Reading a minibinder interface on a Vibrio winged helix protein

The surface this binder covers is a patch of helices and loops, with charged side chains beside aromatic and aliphatic ones. It belongs to a winged helix-turn-helix domain-containing protein from Vibrio, and the binder is a 91-residue miniprotein.

Target sequence: MNLLEKAKSEQCNIAIADLTYNPMDKTLHSKQGEISLEPRNLALLEILLTNVGNPTSIEEFIESVWESQYISKNVVTNRISLLRNLFREHSEEADPSKIIITYPKRGYYIPESGVQLVAKTSDSNKAPQAVNKKVEKSKQRCAIFPGV

Starting binder: SMKVEEKFVEFIKKLLKSKSKNEAFELVDEFQMEVPKSLTKELVEKFLKNLQYLKKKYPNNQIIVTALSNLIDFLKIFYKKKYGKLPDFLQ

Folding the sequences together gives this model.
């Protein structure tokens, strides 16, 4: 079971540096709120999260995202650059190339050390569970605290 | 076809107004998905010539240059796969 499937199964978010991805509604968030993510950039991000620790080739990105034999490799590299810029703009990490790593001749990946499963931070999801008045720790979906 | 050429003109108008690479790349992707069924040899050659001209016209606009390069590459790959080589004017 890959990280993305595990997060959906456990109803957890995925922390990527200081940003949070919600795989259930396909939204990305910073401390300042939701970050707009175009559908093709979203598809690239989900492939990277599916293959954490393992490089995904440019050819695999083309097949999965564009489904076209006419898409050049530069389209993929330009989109990876856009994802890196998104992290640069919204994350306090100093080097977005450490978030999405180029593996020479193999493609791109997000390292295992760069992601964590985290509890959902939506107040609306927590507020309806007000019946958790006791120290009962059955909330429980993810062991790791929301990012700060 | 008159419809494909109209789509190309509308694409160029929107691209020249683009203010971010994200916006420009989405326009190129939408055009690339719409047109392959309607492309003829003459249309691809016409579009390649126009795109090369526009790329030279806006050499300092990174948004436009990169987006035009993506579409030029797409049309070159399409042409080469369909006709076995690139057009003579690109050699």
């Amino acid at each position: 079971m890959n990280l993305l499937e595990k997060a959906k199964s456990e109803q957890c978010n995925i922390a990527i540096a200081d940003l949070t991805y919600n795989p259930m509604d396909k939204t990305l968030h910073s401390k300042q709120g939701e970050i707009s993510l175009e559908p093709r950039n979203l598809a690239l991000l989900e492939i990277l999260l599916t293959n954490v620790g393992n490089p995904t080739s440019i050819e695999e990105f083309i097949e999965s995202v564009w489904e076209s034999q006419y898409i050049s490799k530069n389209v993929v590299t330009n989109r990876i650059s856009l994802l890196r810029n998104l992290f640069r703009e919204h994350s306090e990490e100093a080097d977005p190339s450490k978030i999405i790593i180029t593996y020479p001749k193999r493609g791109y990946y997000i390292p295992e050390s760069g992601v964590q499963l985290v509890a959902k931070t939506s107040d609306s999801n927590k507020a309806p569970q007000a019946v958790n008045k006791k120290v009962e720790k059955s909330k429980q979906r993810c062991a790791i605290f929301p990012g700060v | 076809s008159m419809k494909v050429e109209e789509k190309f003109v509308e694409f160029i108008k929107k691209l020249l107004k683009s203010k971010s690479k994200n916006e420009a790349f989405e326009l190129v992707d939408e055009f690339q998905m719409e047109v392959p069924k309607s492309l003829t040899k003459e249309l691809v050659e016409k579009f390649l010539k126009n795109l090369q001209y526009l790329k030279k016209k806006y050499p300092n606009n990174q948004i436009i240059v990169t987006a035009l390069s993506n579409l030029i590459d797409f049309l070159k790959i399409f042409y080469k796969k369909k006709y076995g080589k690139l057009p003579d004017f690109l050699q």

All structures and outcomes here are model predictions, untested by experiment.

At the start, the binder's helix 2 faces target E38, R40, N41, W66, N78, R79 and L82. Its helix 4 lies along the target loop from Q69 to S72 and reaches V75 and N78. Each variant is made from, and compared with, the best design so far, called the working design.

Q: N to L at position 70: good idea or bad idea for binding?

A: Good idea, as predicted affinity rises. In helix 4, the asparagine touches target V75 and hydrogen bonds to target N78. Leucine gives up that bond and rests against target N74 and V75, while binder F74 loses contact with target I71. A nonpolar neighbour for V75 seems worth more than the hydrogen bond. L70 joins the working design.

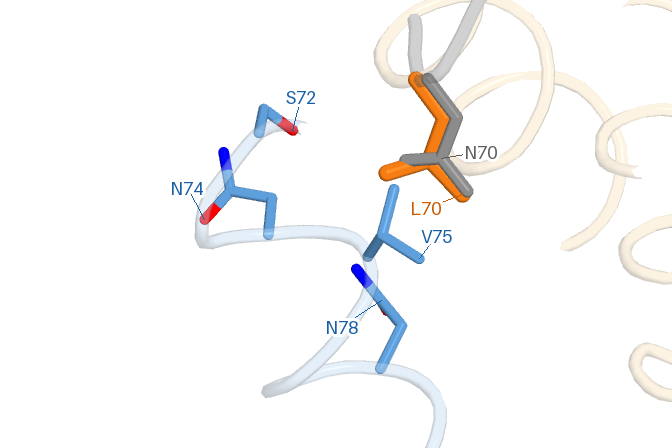
N to L at position 70 near target S72, N74, V75 and N78, with the old side chain gray, the new one orange and target residues blue. Here and below, any dashes link polar atoms that lie close in one sampled model; only those that persist from model to model count as bonds in the text.

Q: True or false: D to N at position 73, with F to W at position 78, strengthens binding.

A: False; predicted binding gets weaker. Binder D73 touches target S72 and hydrogen bonds to target N74, whereas asparagine only grazes them. Tryptophan meets target Y70 as phenylalanine does. The lost bond may matter, but the two substitutions cannot be separated.

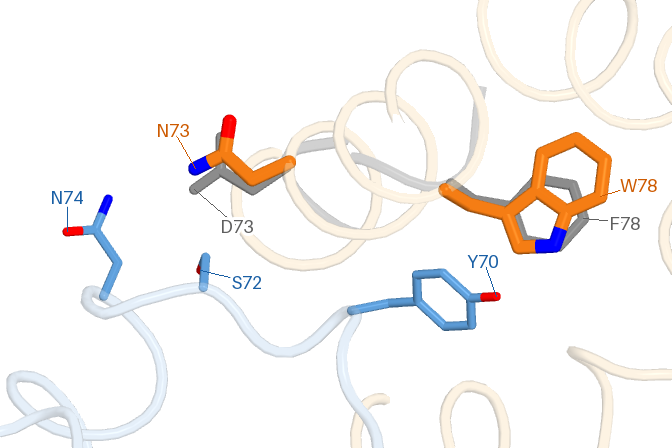
D to N at position 73 and F to W at position 78, with target Y70, S72 and N74.

Q: Weaker or stronger: the binder with M to L at position 33 and L to N at position 70?

A: Much weaker, in the prediction. Binder M33, in helix 2, only brushes target R40, and leucine finds no lasting partner. Asparagine at 70 recovers its bond to target N78 but loses the contact with N74. Undoing the earlier gain probably explains part of the drop.

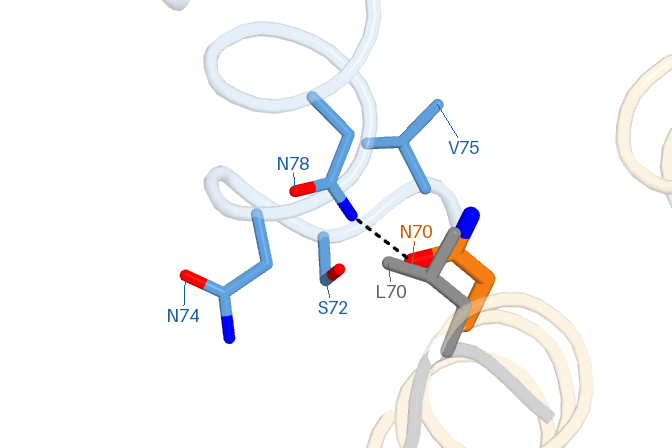
L to N at position 70, with target S72, N74, V75 and N78.

Q: Does M to W at position 33, with I to E at position 77, impair binding?

A: Yes, predicted binding is badly impaired. The variant cannot be placed reliably on the target, so its contacts are unknown. Binder I77 normally lies against target Y70 and S72, where a charge may be unwelcome. Tryptophan could also be too bulky for methionine's place near target R40.

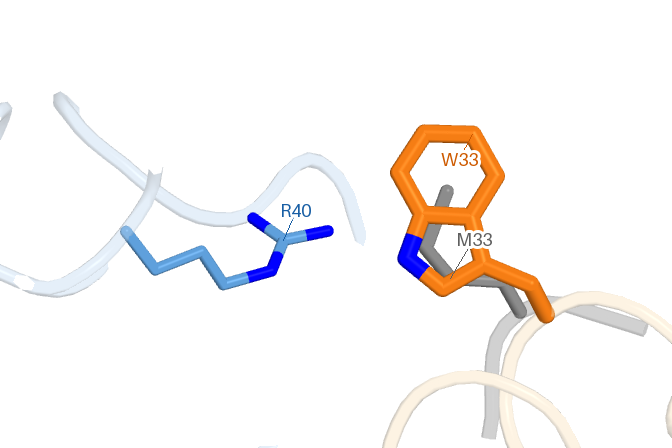
M to W at position 33 near target R40, with the variant laid onto the earlier design's pose.

Q: Is the variant with E to A at position 26 and L to I at position 70 going to bind worse?

A: Yes, it is predicted to bind worse. Binder E26 forms a salt bridge with target R79, though it also sits near the like charge of target E38. Alanine hardly reaches either. Isoleucine at 70 keeps target V75 but trades N74 for N78. Either the missing bridge or the altered shape could be responsible.

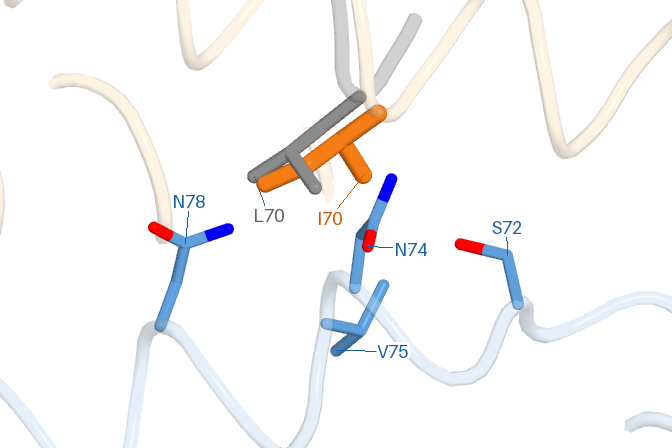
L to I at position 70, with target S72, N74, V75 and N78.

Q: Does D to Y at position 73 improve binding, or is it a liability?

A: It is a large predicted liability. No dependable arrangement of the complex emerges. The small aspartate sits against target S72 and bonds to target N74, so a plausible reading is that an aromatic ring does not fit there.

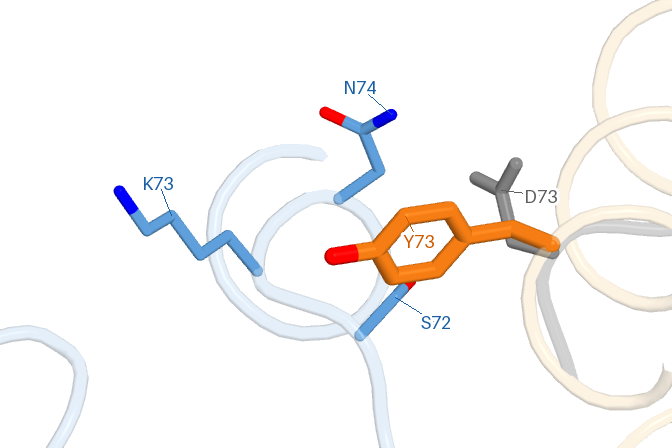
D to Y at position 73 near target S72, K73 and N74, with the variant laid onto the earlier design's pose.

Q: L to N at position 70, with F to Y at position 89: good idea or bad idea?

A: Bad idea; predicted binding drops. Binder position 89 is in a loop and makes no regular contact with either side chain. Asparagine at 70 again swaps contact with target N74 for a bond to N78, and binder F74 returns to target I71. The result agrees with a preference for leucine.

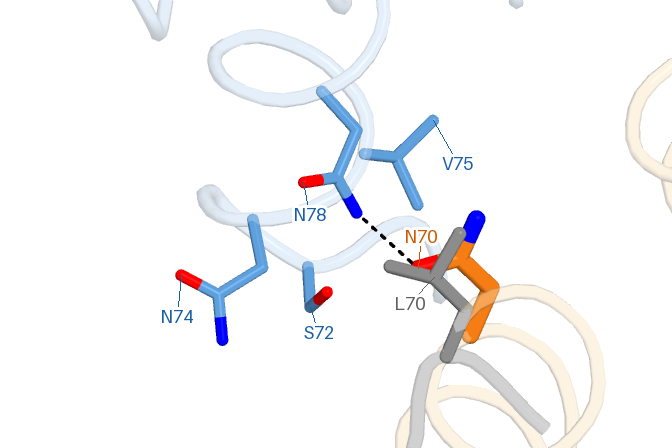
L to N at position 70, shown beside target S72, N74, V75 and N78.

Q: True or false: E to Y at position 26, with D to Q at position 29, strengthens binding.

A: False; predicted binding gets much weaker. Binder D29 forms salt bridges with target R40 and R79 and hydrogen bonds to W66. Glutamine bonds to R40 and touches W66, but has no charge to offer. Tyrosine at 26 also gives up its predecessor's bridge to R79, and the bonds from binder N22 to target N41 and binder D73 to target N74 disappear. Removing both acids likely leaves the arginines poorly matched.

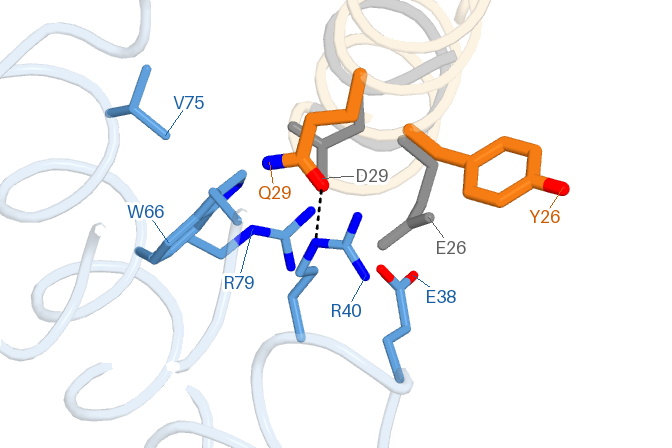
D to Q at position 29 and E to Y at position 26, with target E38, R40, W66, V75 and R79.

Q: Weaker or stronger: the binder with E to Y at position 26 and I to V at position 77?

A: Weaker, by prediction. Tyrosine leans on target E38 but has no bridge to R79. The shorter valine keeps target Y70 and loses S72. Either loss could contribute.

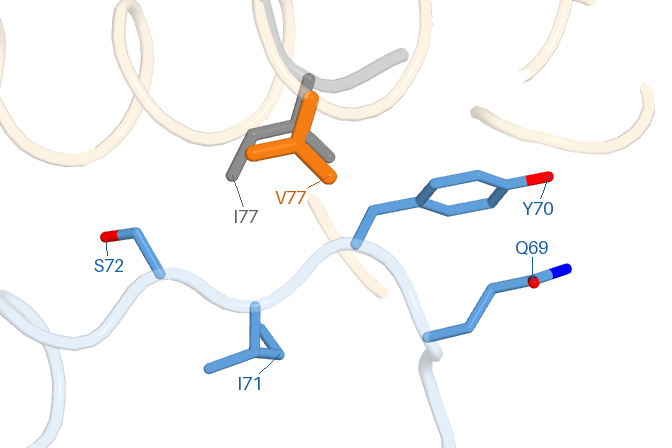
I to V at position 77, with target Q69, Y70, I71 and S72.

Q: Does D to E at position 29, with E to D at position 30, impair binding?

A: No, it improves predicted binding. Glutamate at 29 keeps the bridges to target R40 and R79 and the bond to W66, and now also rests against W66 and V75. Position 30, previously idle, gains a salt bridge with R40. Binder F74 regains target I71, while binder D73 lets go of target S72 and N74. Both charges are conserved, so better reach and placement probably explain the gain. The pair enters the working design.

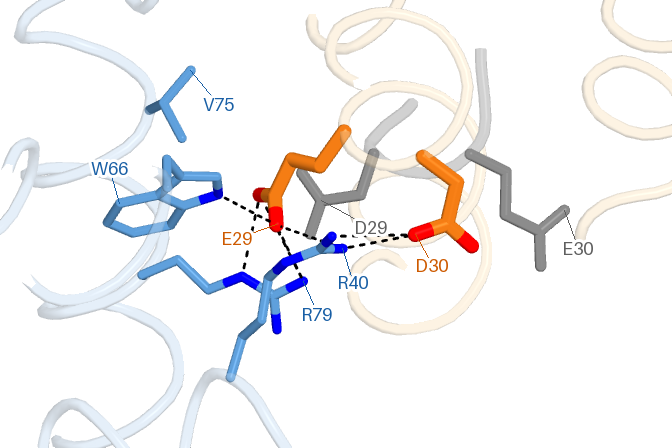
D to E at position 29 and E to D at position 30, with target R40, W66, V75 and R79.

Q: Is the variant with F to L at position 25 going to bind worse?

A: Yes, worse in the model. Binder F25, in helix 2, covers target N78 and L82. Leucine keeps both and adds R79, and binder K21 gains a hydrogen bond to N78. These contacts do not explain the drop, though the broad ring may simply fit better.

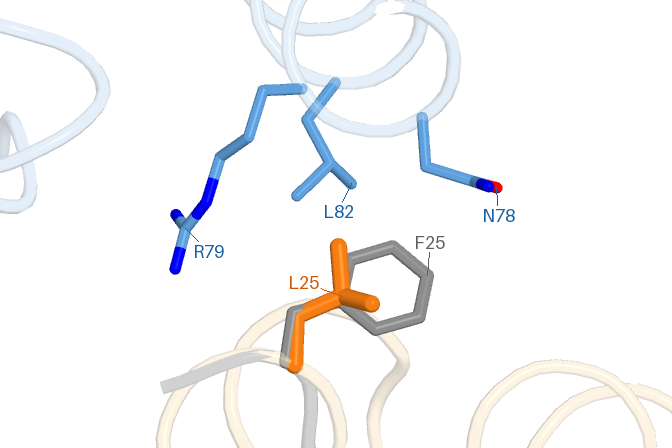
F to L at position 25, with target N78, R79 and L82.

Q: Does M to L at position 33, with F to V at position 78, improve binding, or is it a liability?

A: It improves predicted binding. By now binder M33 touches target W66, and leucine extends that nonpolar contact to I71. Valine at 78 still meets target Y70. Binder D73 recovers its bond to target N74 and binder K81 touches target Q69, although binder F74 leaves I71. Leucine at 33 appeared earlier in a much weaker variant, so its value may depend on its surroundings, and neither substitution can take sole credit. Both are carried forward.

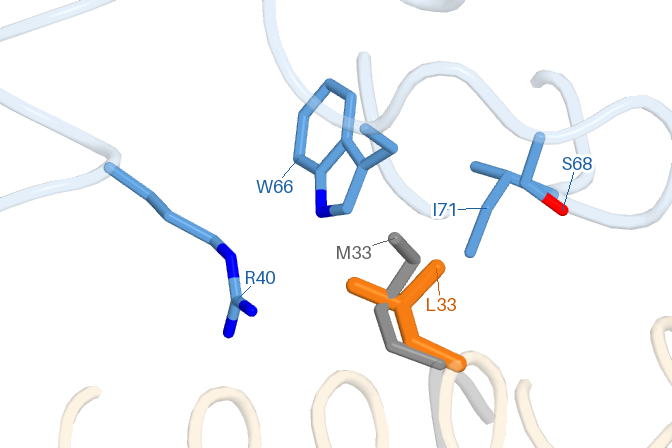
M to L at position 33, with target R40, W66, S68 and I71.

Q: N to G at position 22, with Q to M at position 32: good idea or bad idea?

A: Neither, really. Predicted binding holds steady. Glycine loses asparagine's bond to target N41 and most of its contact with E38, while methionine touches target I71 as glutamine does. Binder E26 gains contacts with target E38 and P39 and a bond to the backbone of R40, which may compensate. The working design stays as it is.

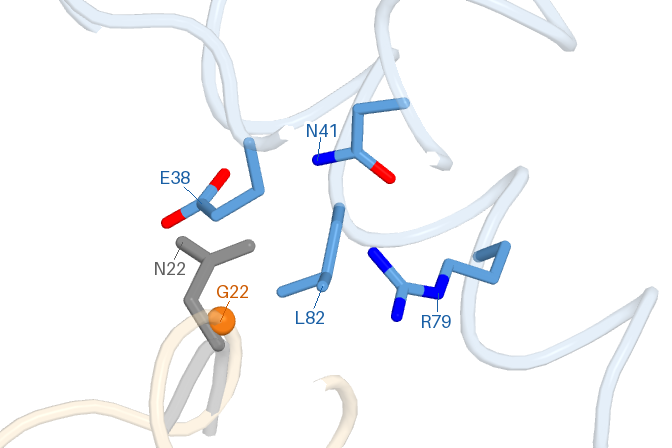
N to G at position 22, with target E38, N41, R79 and L82.

Q: True or false: L to V at position 33, with I to V at position 77, strengthens binding.

A: False; predicted binding falls sharply. Valine at 33 loses target I71 and only skims W66 and S68. Valine at 77 no longer holds target Y70 or S72, and binder K81 slips off Q69. Both side chains appear too short for this surface.

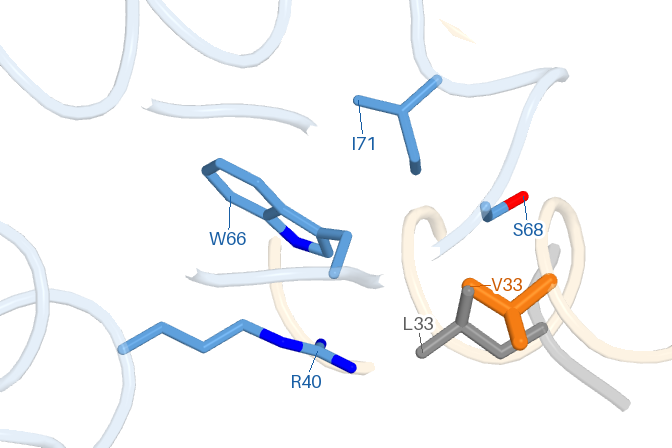
L to V at position 33, with target R40, W66, S68 and I71.

Q: Weaker or stronger: the binder with E to S at position 26 and D to E at position 88?

A: Neither, as modelled. In this working design binder E26 no longer bridges to target R79 and merely sits near the like-charged E38. Serine hydrogen bonds to both, without an overall gain. Binder position 88, in a loop, has no lasting contact either way. The pair is not kept.

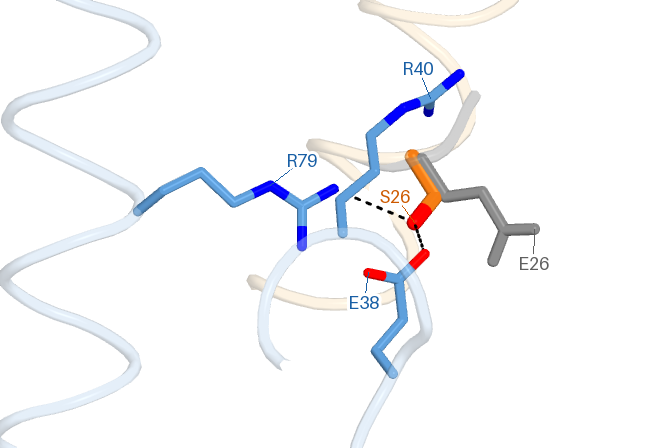
E to S at position 26, with target E38, R40 and R79.

Q: Does K to M at position 21, with V to A at position 28, impair binding?

A: Yes, predicted binding is strongly impaired. Binder K21 lies against target L82, which methionine scarcely reaches, and binder K81 loses target Q69. Position 28 has no regular target contact before or after. These small changes hardly explain so large a drop; alanine might weaken the binder's own packing.

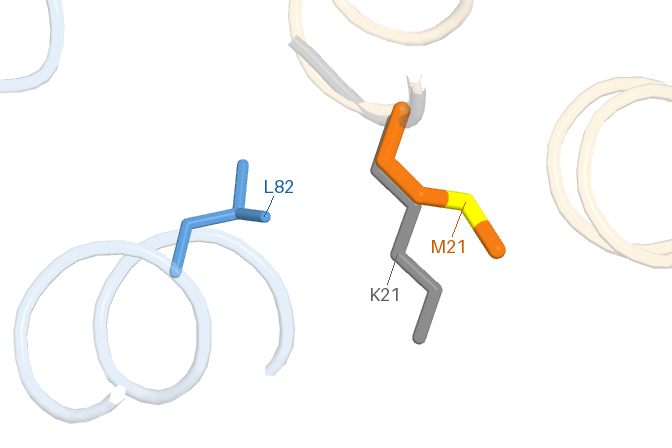
K to M at position 21, with target L82.

The best design overall carries E29, D30, L33, L70 and V78. It is predicted to bind far better than the starting binder, with a confidently modelled interface.

Final binder: SMKVEEKFVEFIKKLLKSKSKNEAFELVEDFQLEVPKSLTKELVEKFLKNLQYLKKKYPNNQIIVTALSLLIDFLKIVYKKKYGKLPDFLQ

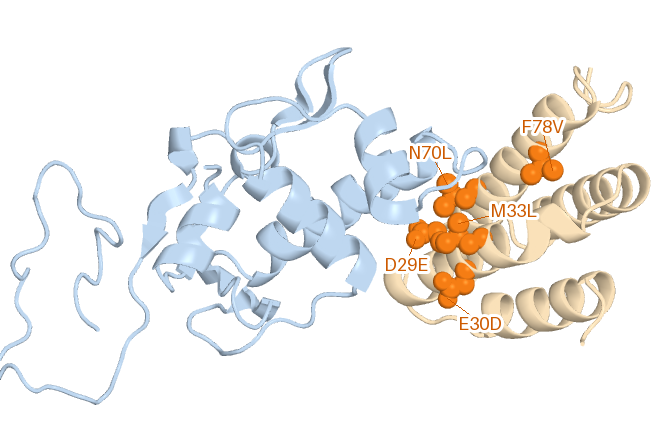
The whole final complex, with the target pale blue, the binder pale orange and side chains that differ from the start as orange spheres.

The predictions favor acids facing the target's arginines: binder E29 reaching R40, R79 and W66, with binder D30 beside R40. Around them they favor well-fitted nonpolar side chains, namely binder F25 on target N78 and L82, L33 on W66 and I71, and L70 on N74 and V75. Binder F74, I77, V78 and K81 gather around target Y70, while the small, polar D73 bonds to target N74. In the later designs, binder positions 22, 26 and 32 appear more tolerant.

The clearest things to avoid, in these predictions, are tyrosine at binder position 73, asparagine at 70 and leucine at 25. Evidence from paired substitutions also argues against removing the acids at 26 and 29 together, shortening 33 and 77, putting bulk at 33 alongside a charge at 77, or replacing K21 and V28 together.